Reading the interface of a minibinder for a Bacteroidales UBC core domain protein

The starting design is an 88-residue minibinder that lays its second helix, its first strand and nearby loops against a UBC core domain-containing protein from Bacteroidales. Nothing here is measured: the structures and all effects on binding are computed.

Target sequence: MWQMKVMESHQFDPKQLTGRNRRLLYEWRQLEKGLDGHRDITLTVNRRNSEGLPTSYLVDYHLRSICGVEHVAELNESGVENKPLFATGFKMMIDLPVNYPCVDAPPSLYFLTTDTTGEPIPHPWHPNIRYFGDFAGRVCINMADTYTDLLWGVERVASYLRYDTYHAMMESPYPEDLKVAAWVMRQGEPKEWIYFEQ

Starting binder: MEEREVREAIRRYRRRLRRLKNKKDRDKVLAEFLEEIFEFFKERGIRPKIFYLYFNDEKNEFYAKVKWIDKDGNKHTVDIEDLDEDDD

On the binder's helix 2, A31, L34 and F38 rest against target W152, R156 and D164, respectively. On strand 1, binder I50 pairs its backbone with those of target D164 and Y166. Each variant changes the binder and is compared with the parent sequence, the best design up to that point.

Binder E35, on helix 2, has no lasting contact with the target. What does shortening it with E35→D do?

The variant comes out ahead in the prediction and becomes the parent sequence. D35 forms a hydrogen bond to target W152 and a salt bridge to R156. The charge is unchanged, so the benefit probably comes from where the shorter side chain holds it.

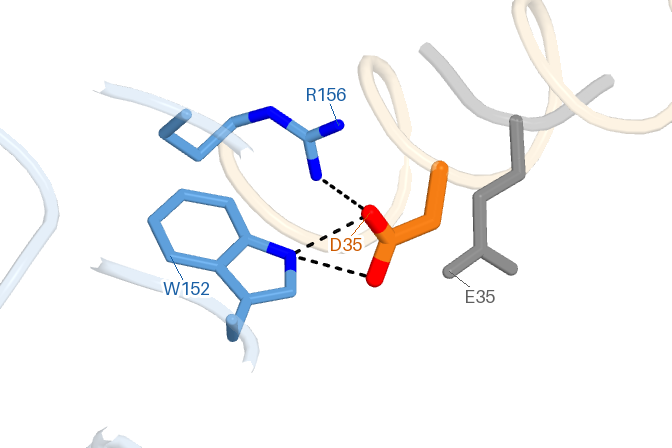
E35→D beside target W152 and R156, with the old side chain gray, the new one orange and target residues blue. These views use one predicted model apiece and draw its polar contacts as dashes; the text goes by what most predictions agree on, which may be fewer bonds.

Binder N56, in the loop after strand 1, hydrogen-bonds to target E171. How does N56→M fare?

It ranks far lower and is dropped. The binder can no longer be placed reliably, so there are no new contacts to read. At this stage the loop may depend on its polar link to target E171.

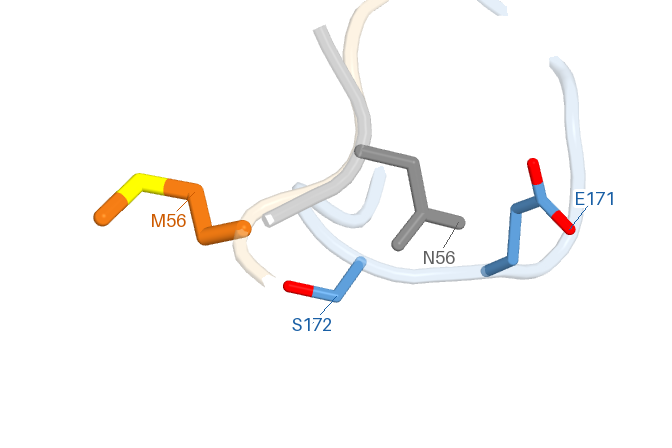
N56→M near target E171 and S172, overlaid on the parent's pose.

Binder F51 on strand 1 lies against target Y166 and Y195, binder K67 on strand 2 hydrogen-bonds to that same Y195, and binder E81, in a loop, has no regular partner. What follows from F51→K, K67→R and E81→R together?

The modelled interaction gets stronger, and all three are kept. K51 still touches target Y166, both K51 and R67 form salt bridges with target E189, and R81 stays unengaged. Charge pairing is a plausible reason, though no single mutation can be credited.

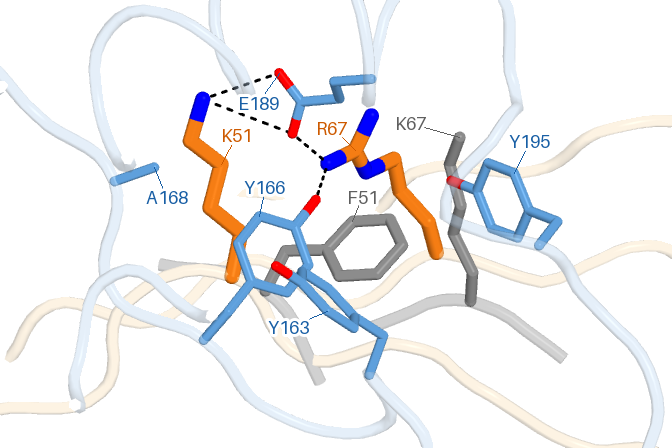
F51→K and K67→R with target Y166, E189 and Y195.

On strand 3, binder K75 forms a salt bridge with target E192. Does K75→R make a difference?

It is predicted to be harmless but no help, so K75 stays. Arginine makes the same salt bridge, suggesting that either positive side chain serves.

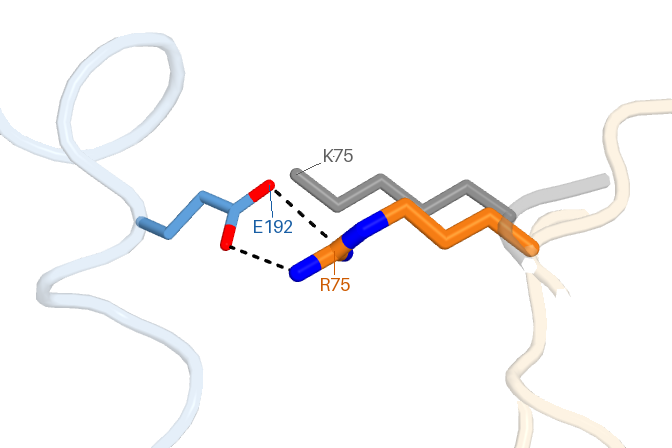
K75→R beside target E192.

Binder loop residue R47 pairs with target D164 and hydrogen-bonds to the backbone of R162, while binder L53, in another loop, touches target M143. Where do R47→E and L53→F leave the design?

It comes out far behind in the prediction, and neither is kept. No dependable binding geometry emerges. Glutamate may be repelled by target D164, but the bulkier phenylalanine could also be responsible.

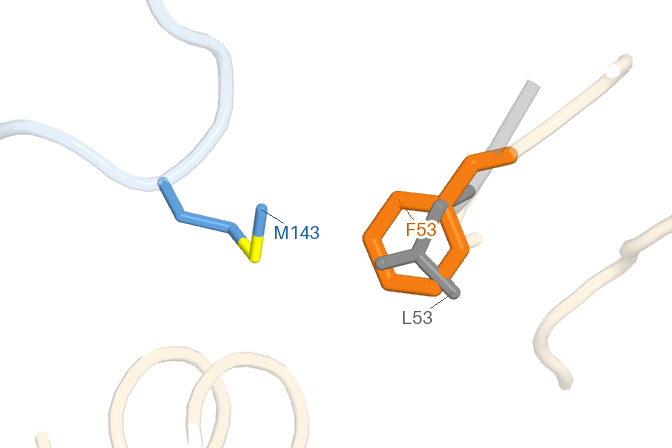
L53→F near target M143, overlaid on the parent's pose.

Binder A31, on helix 2, sits against target W152. What happens with the much longer side chain of A31→R?

The predicted effect is positive, and R31 joins the parent sequence. It still touches target W152, adds contact with M143, and hydrogen-bonds to T148 and the M143 backbone. Arginine probably fits because its hydrocarbon stem can lie on a ring while its tip reaches polar partners.

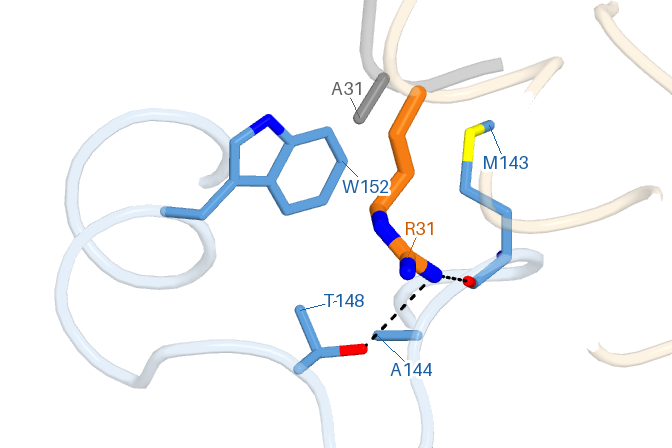
A31→R among target M143, T148 and W152.

On strand 1, binder K49 pairs with target D164, bonds to the backbones of R162 and Y163, and touches Y195. Binder K51 meets target Y166 and E189. How do K49→Y and K51→I compare with these lysines?

The modelled interaction gets weaker, so both lysines stay. Y49 retains only the contact with target Y195, and I51 just grazes target Y166. New hydrogen bonds elsewhere apparently cannot make up for the lysines' lost polar contacts.

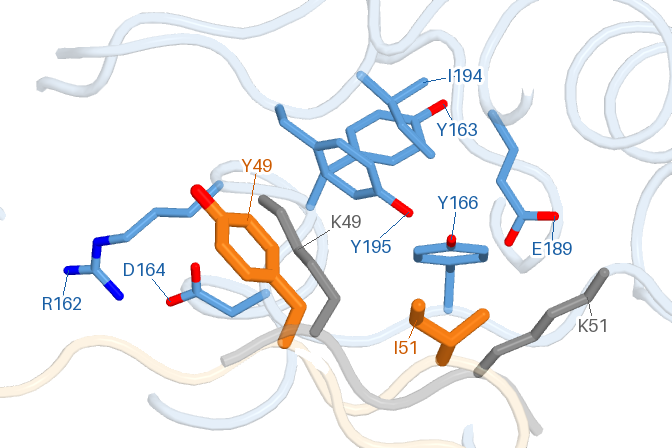
K49→Y and K51→I with target D164, Y166, E189 and Y195.

In the loop after strand 1, binder Y54 rests on target H167, M169 and P173, while binder N56 now has no persistent contact. What comes of Y54→Q with N56→M?

The variant ranks far higher, and both mutations are carried forward. Q54 hydrogen-bonds to target Y160 and the C140 backbone, makes a backbone hydrogen bond with N142, and fits against I141 and H167. Binder D27 and R31 also gain bonds to target N142. M56 finds no steady partner, so the glutamine's network is the likelier explanation, although Y54→Q is not tested alone. N56→M may be tolerated this time because the asparagine's bond to target E171 is already gone.

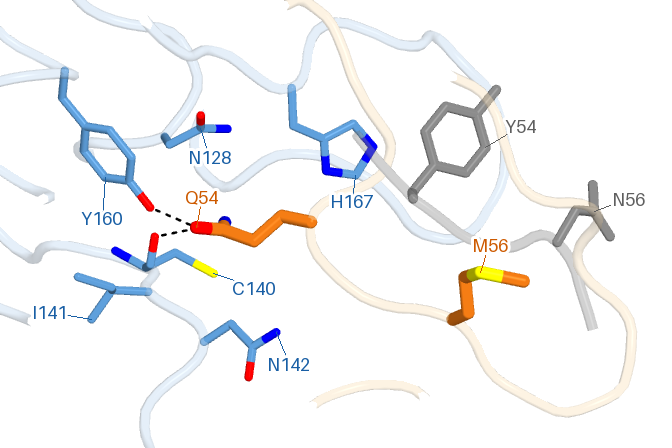
Y54→Q and N56→M with target C140, N142, Y160 and H167, the earlier binder overlaid on the new pose.

On helix 2, binder L34 and F38 both touch target R156 and T165, and F38 also reaches target D164. What is the effect of L34→V with F38→W?

The pair is predicted to be very harmful and is discarded. V34 keeps only target R156, W38 keeps only target D164, and binder D27 and R31 lose their bonds to target N142. Both replacements are hydrophobic, so shape seems to matter here.

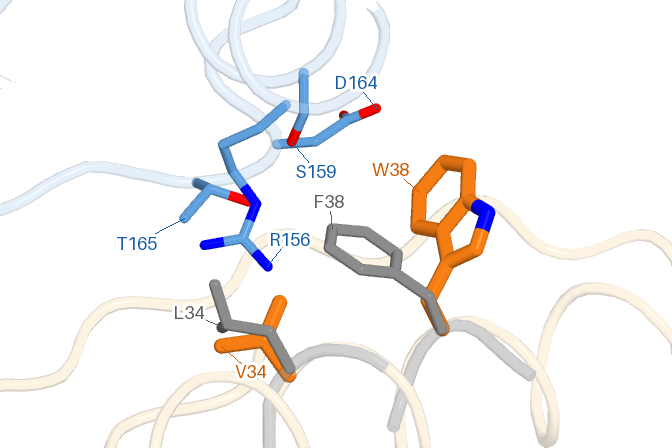
L34→V and F38→W against target R156, D164 and T165.

Binder K51 touches target Y166, bonds to the A168 backbone and pairs with E189, while binder Q54 holds its network around target N142. How does the design respond to K51→N and Q54→L?

It ranks far lower, and the parent sequence stands. N51 keeps target Y166 and the A168 bond but loses E189, L54 makes no stable contact, and the binder shifts. Leucine's side chain cannot hydrogen-bond and asparagine has no charge, so either could contribute.

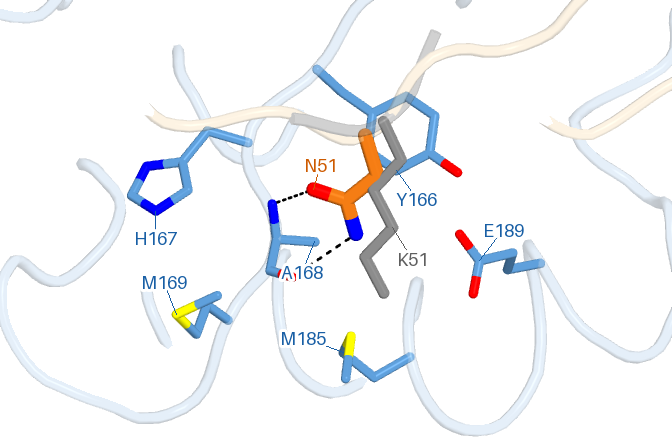
K51→N near target Y166, A168 and E189.

Binder R31 now hydrogen-bonds to target N142 and T148, pairs with D145 and lies on W152. What does an aromatic ring do here, in R31→W?

The predicted effect is strongly negative, so R31 remains. W31 touches target W152 and R156 but makes none of the arginine's polar bonds. Extra bulk seems a poor substitute for them.

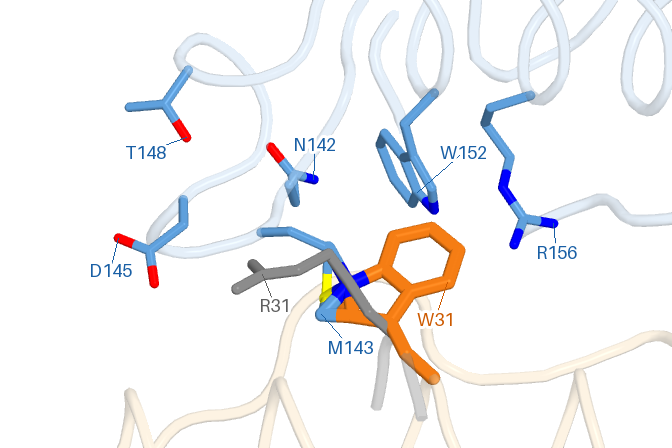
R31→W among target N142, D145, T148, W152 and R156.

Binder F38 covers target R156, D164 and T165, binder loop residue P48 brushes target D164, and binder R67 now pairs with target E192 and touches Y195. What about F38→H, P48→A and R67→K together?

The modelled interaction gets much weaker, and none is retained. H38 gains a bond to the target D164 backbone but leaves R156, A48 remains marginal, and K67 keeps target Y195 without the salt bridge. Those losses, or a loop loosened by removing proline, might explain the drop.

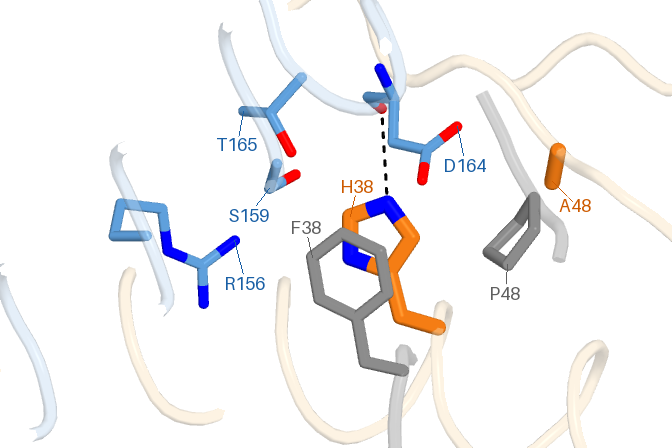
F38→H and P48→A with target R156, D164 and T165.

Binder loop residue F55 nestles against target C140, I141 and N142. Which way does F55→R move the prediction?

The variant comes out far behind and is set aside. R55 instead pairs with target E171, and binder R31 loses its hold on target N142. The phenyl ring probably helps seat this region in a way that a salt bridge elsewhere cannot.

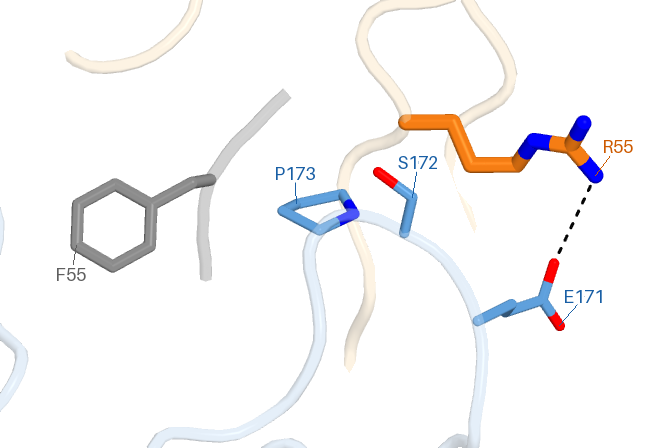
F55→R with target E171, S172 and P173, the earlier binder overlaid on the new pose.

Further along that loop, binder N60 bonds to the backbone of target S172 and touches P173. How does N60→F rank?

About level with the parent sequence, which keeps N60. F60 lies against target S172 and P173, so added surface contact may offset the lost hydrogen bond.

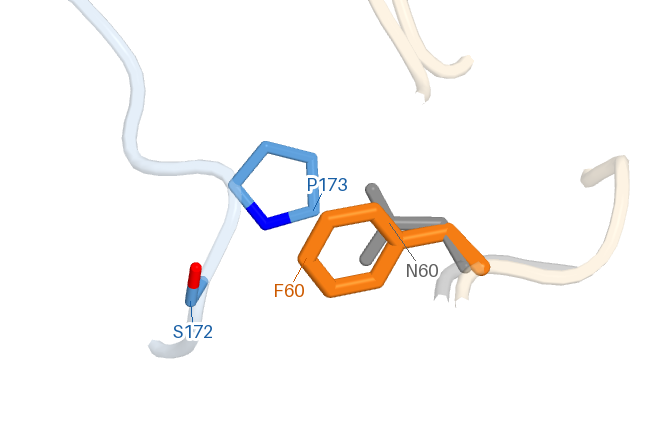
N60→F beside target S172 and P173.

Binder R31 and Q54 make polar bonds around target N142, and binder F38 spans target R156, D164 and T165. What results from R31→M, F38→L and Q54→M?

Together they are predicted to be very harmful, and all are dropped. M31 touches target M143 and W152, L38 reaches only target T165, and M54 skims target P173. Lost hydrogen bonding is a likely cause, though it cannot be separated from the smaller side chain at position 38.

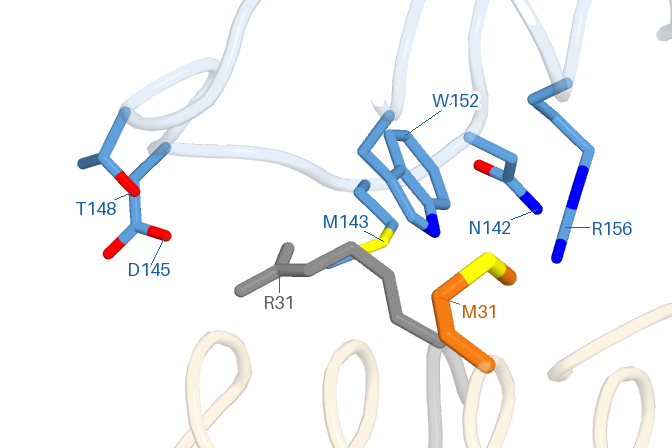
R31→M among target N142, M143, D145 and W152.

Binder R47 pairs with target D164 despite lying near the like-charged R162. Binder I50 touches target T165 and shares backbone bonds with D164 and Y166. What do R47→Q and I50→T bring?

The variant ranks far lower and is not adopted. Its placement is too uncertain for contacts to explain why. Glutamine gives up the charge, and threonine offers less hydrophobic surface, either of which might unsettle the strand pairing.

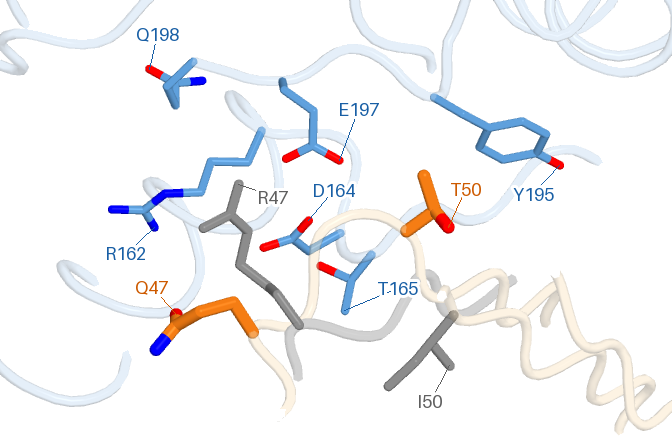
R47→Q and I50→T near target R162, D164 and T165, overlaid on the parent's pose.

Binder R67, on strand 2, pairs with target E192 and leans on Y195. What does reversing its charge with R67→E do?

The modelled interaction gets much weaker, and R67 is kept. E67 hydrogen-bonds to target Y195, but the salt bridge disappears and helix 2 loses some packing. An acid is probably unwelcome near target E189 and E192.

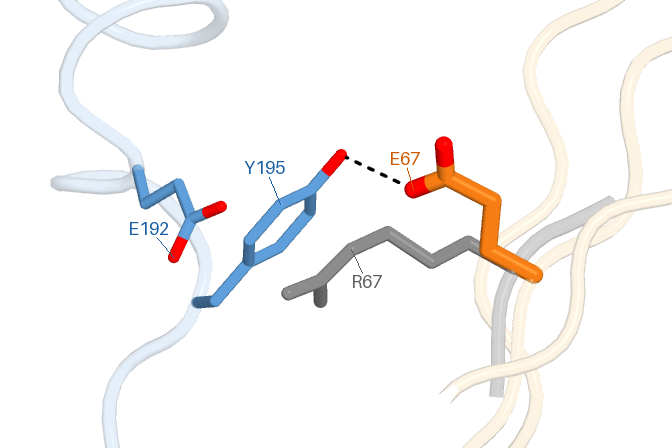
R67→E beside target E192 and Y195.

The best design overall carries E35→D, F51→K, K67→R, E81→R, A31→R, Y54→Q and N56→M. It comes out far ahead of the start in the prediction, with a confidently modelled interface.

Final binder: MEEREVREAIRRYRRRLRRLKNKKDRDKVLREFLDEIFEFFKERGIRPKIKYLQFMDEKNEFYAKVRWIDKDGNKHTVDIRDLDEDDD

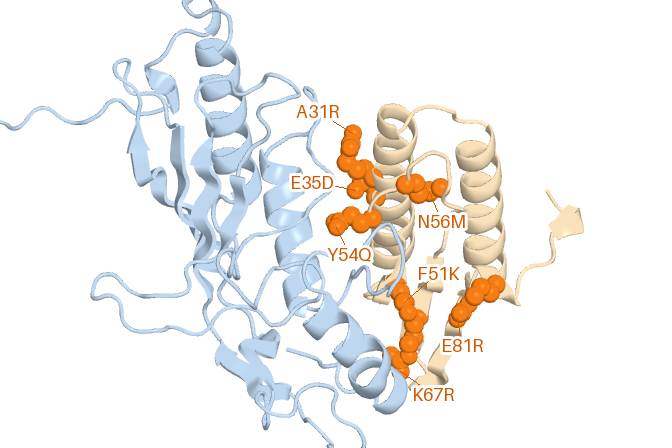
The whole final complex, with the target pale blue, the binder pale orange and side chains that differ from the start as orange spheres.

The predictions favor a binder that pairs its strand backbone, at positions 50 and 52, with target D164 and Y166, and surrounds that pairing with positive side chains. Binder R47 and K49 meet target D164, binder K51 meets target E189, and binder R67 and K75 meet target E192. On helix 2, they favor arginine at 31 for the polar patch beside target W152, aspartate at 35 for target R156, and leucine at 34 with phenylalanine at 38 over target R156 and T165. In the loop, they favor glutamine at 54 and phenylalanine at 55 against target C140 to N142.

Single mutations support the choices at binder positions 31, 35, 55 and 67, whereas 34, 38, 47, 49, 50, 51 and 54 are judged only from combinations. Position 60 tolerates phenylalanine, and 75 tolerates arginine. The predictions argue against acids facing the target's acidic residues, hydrophobic replacements for side chains in polar networks, and reshaping the helix's hydrophobic contacts.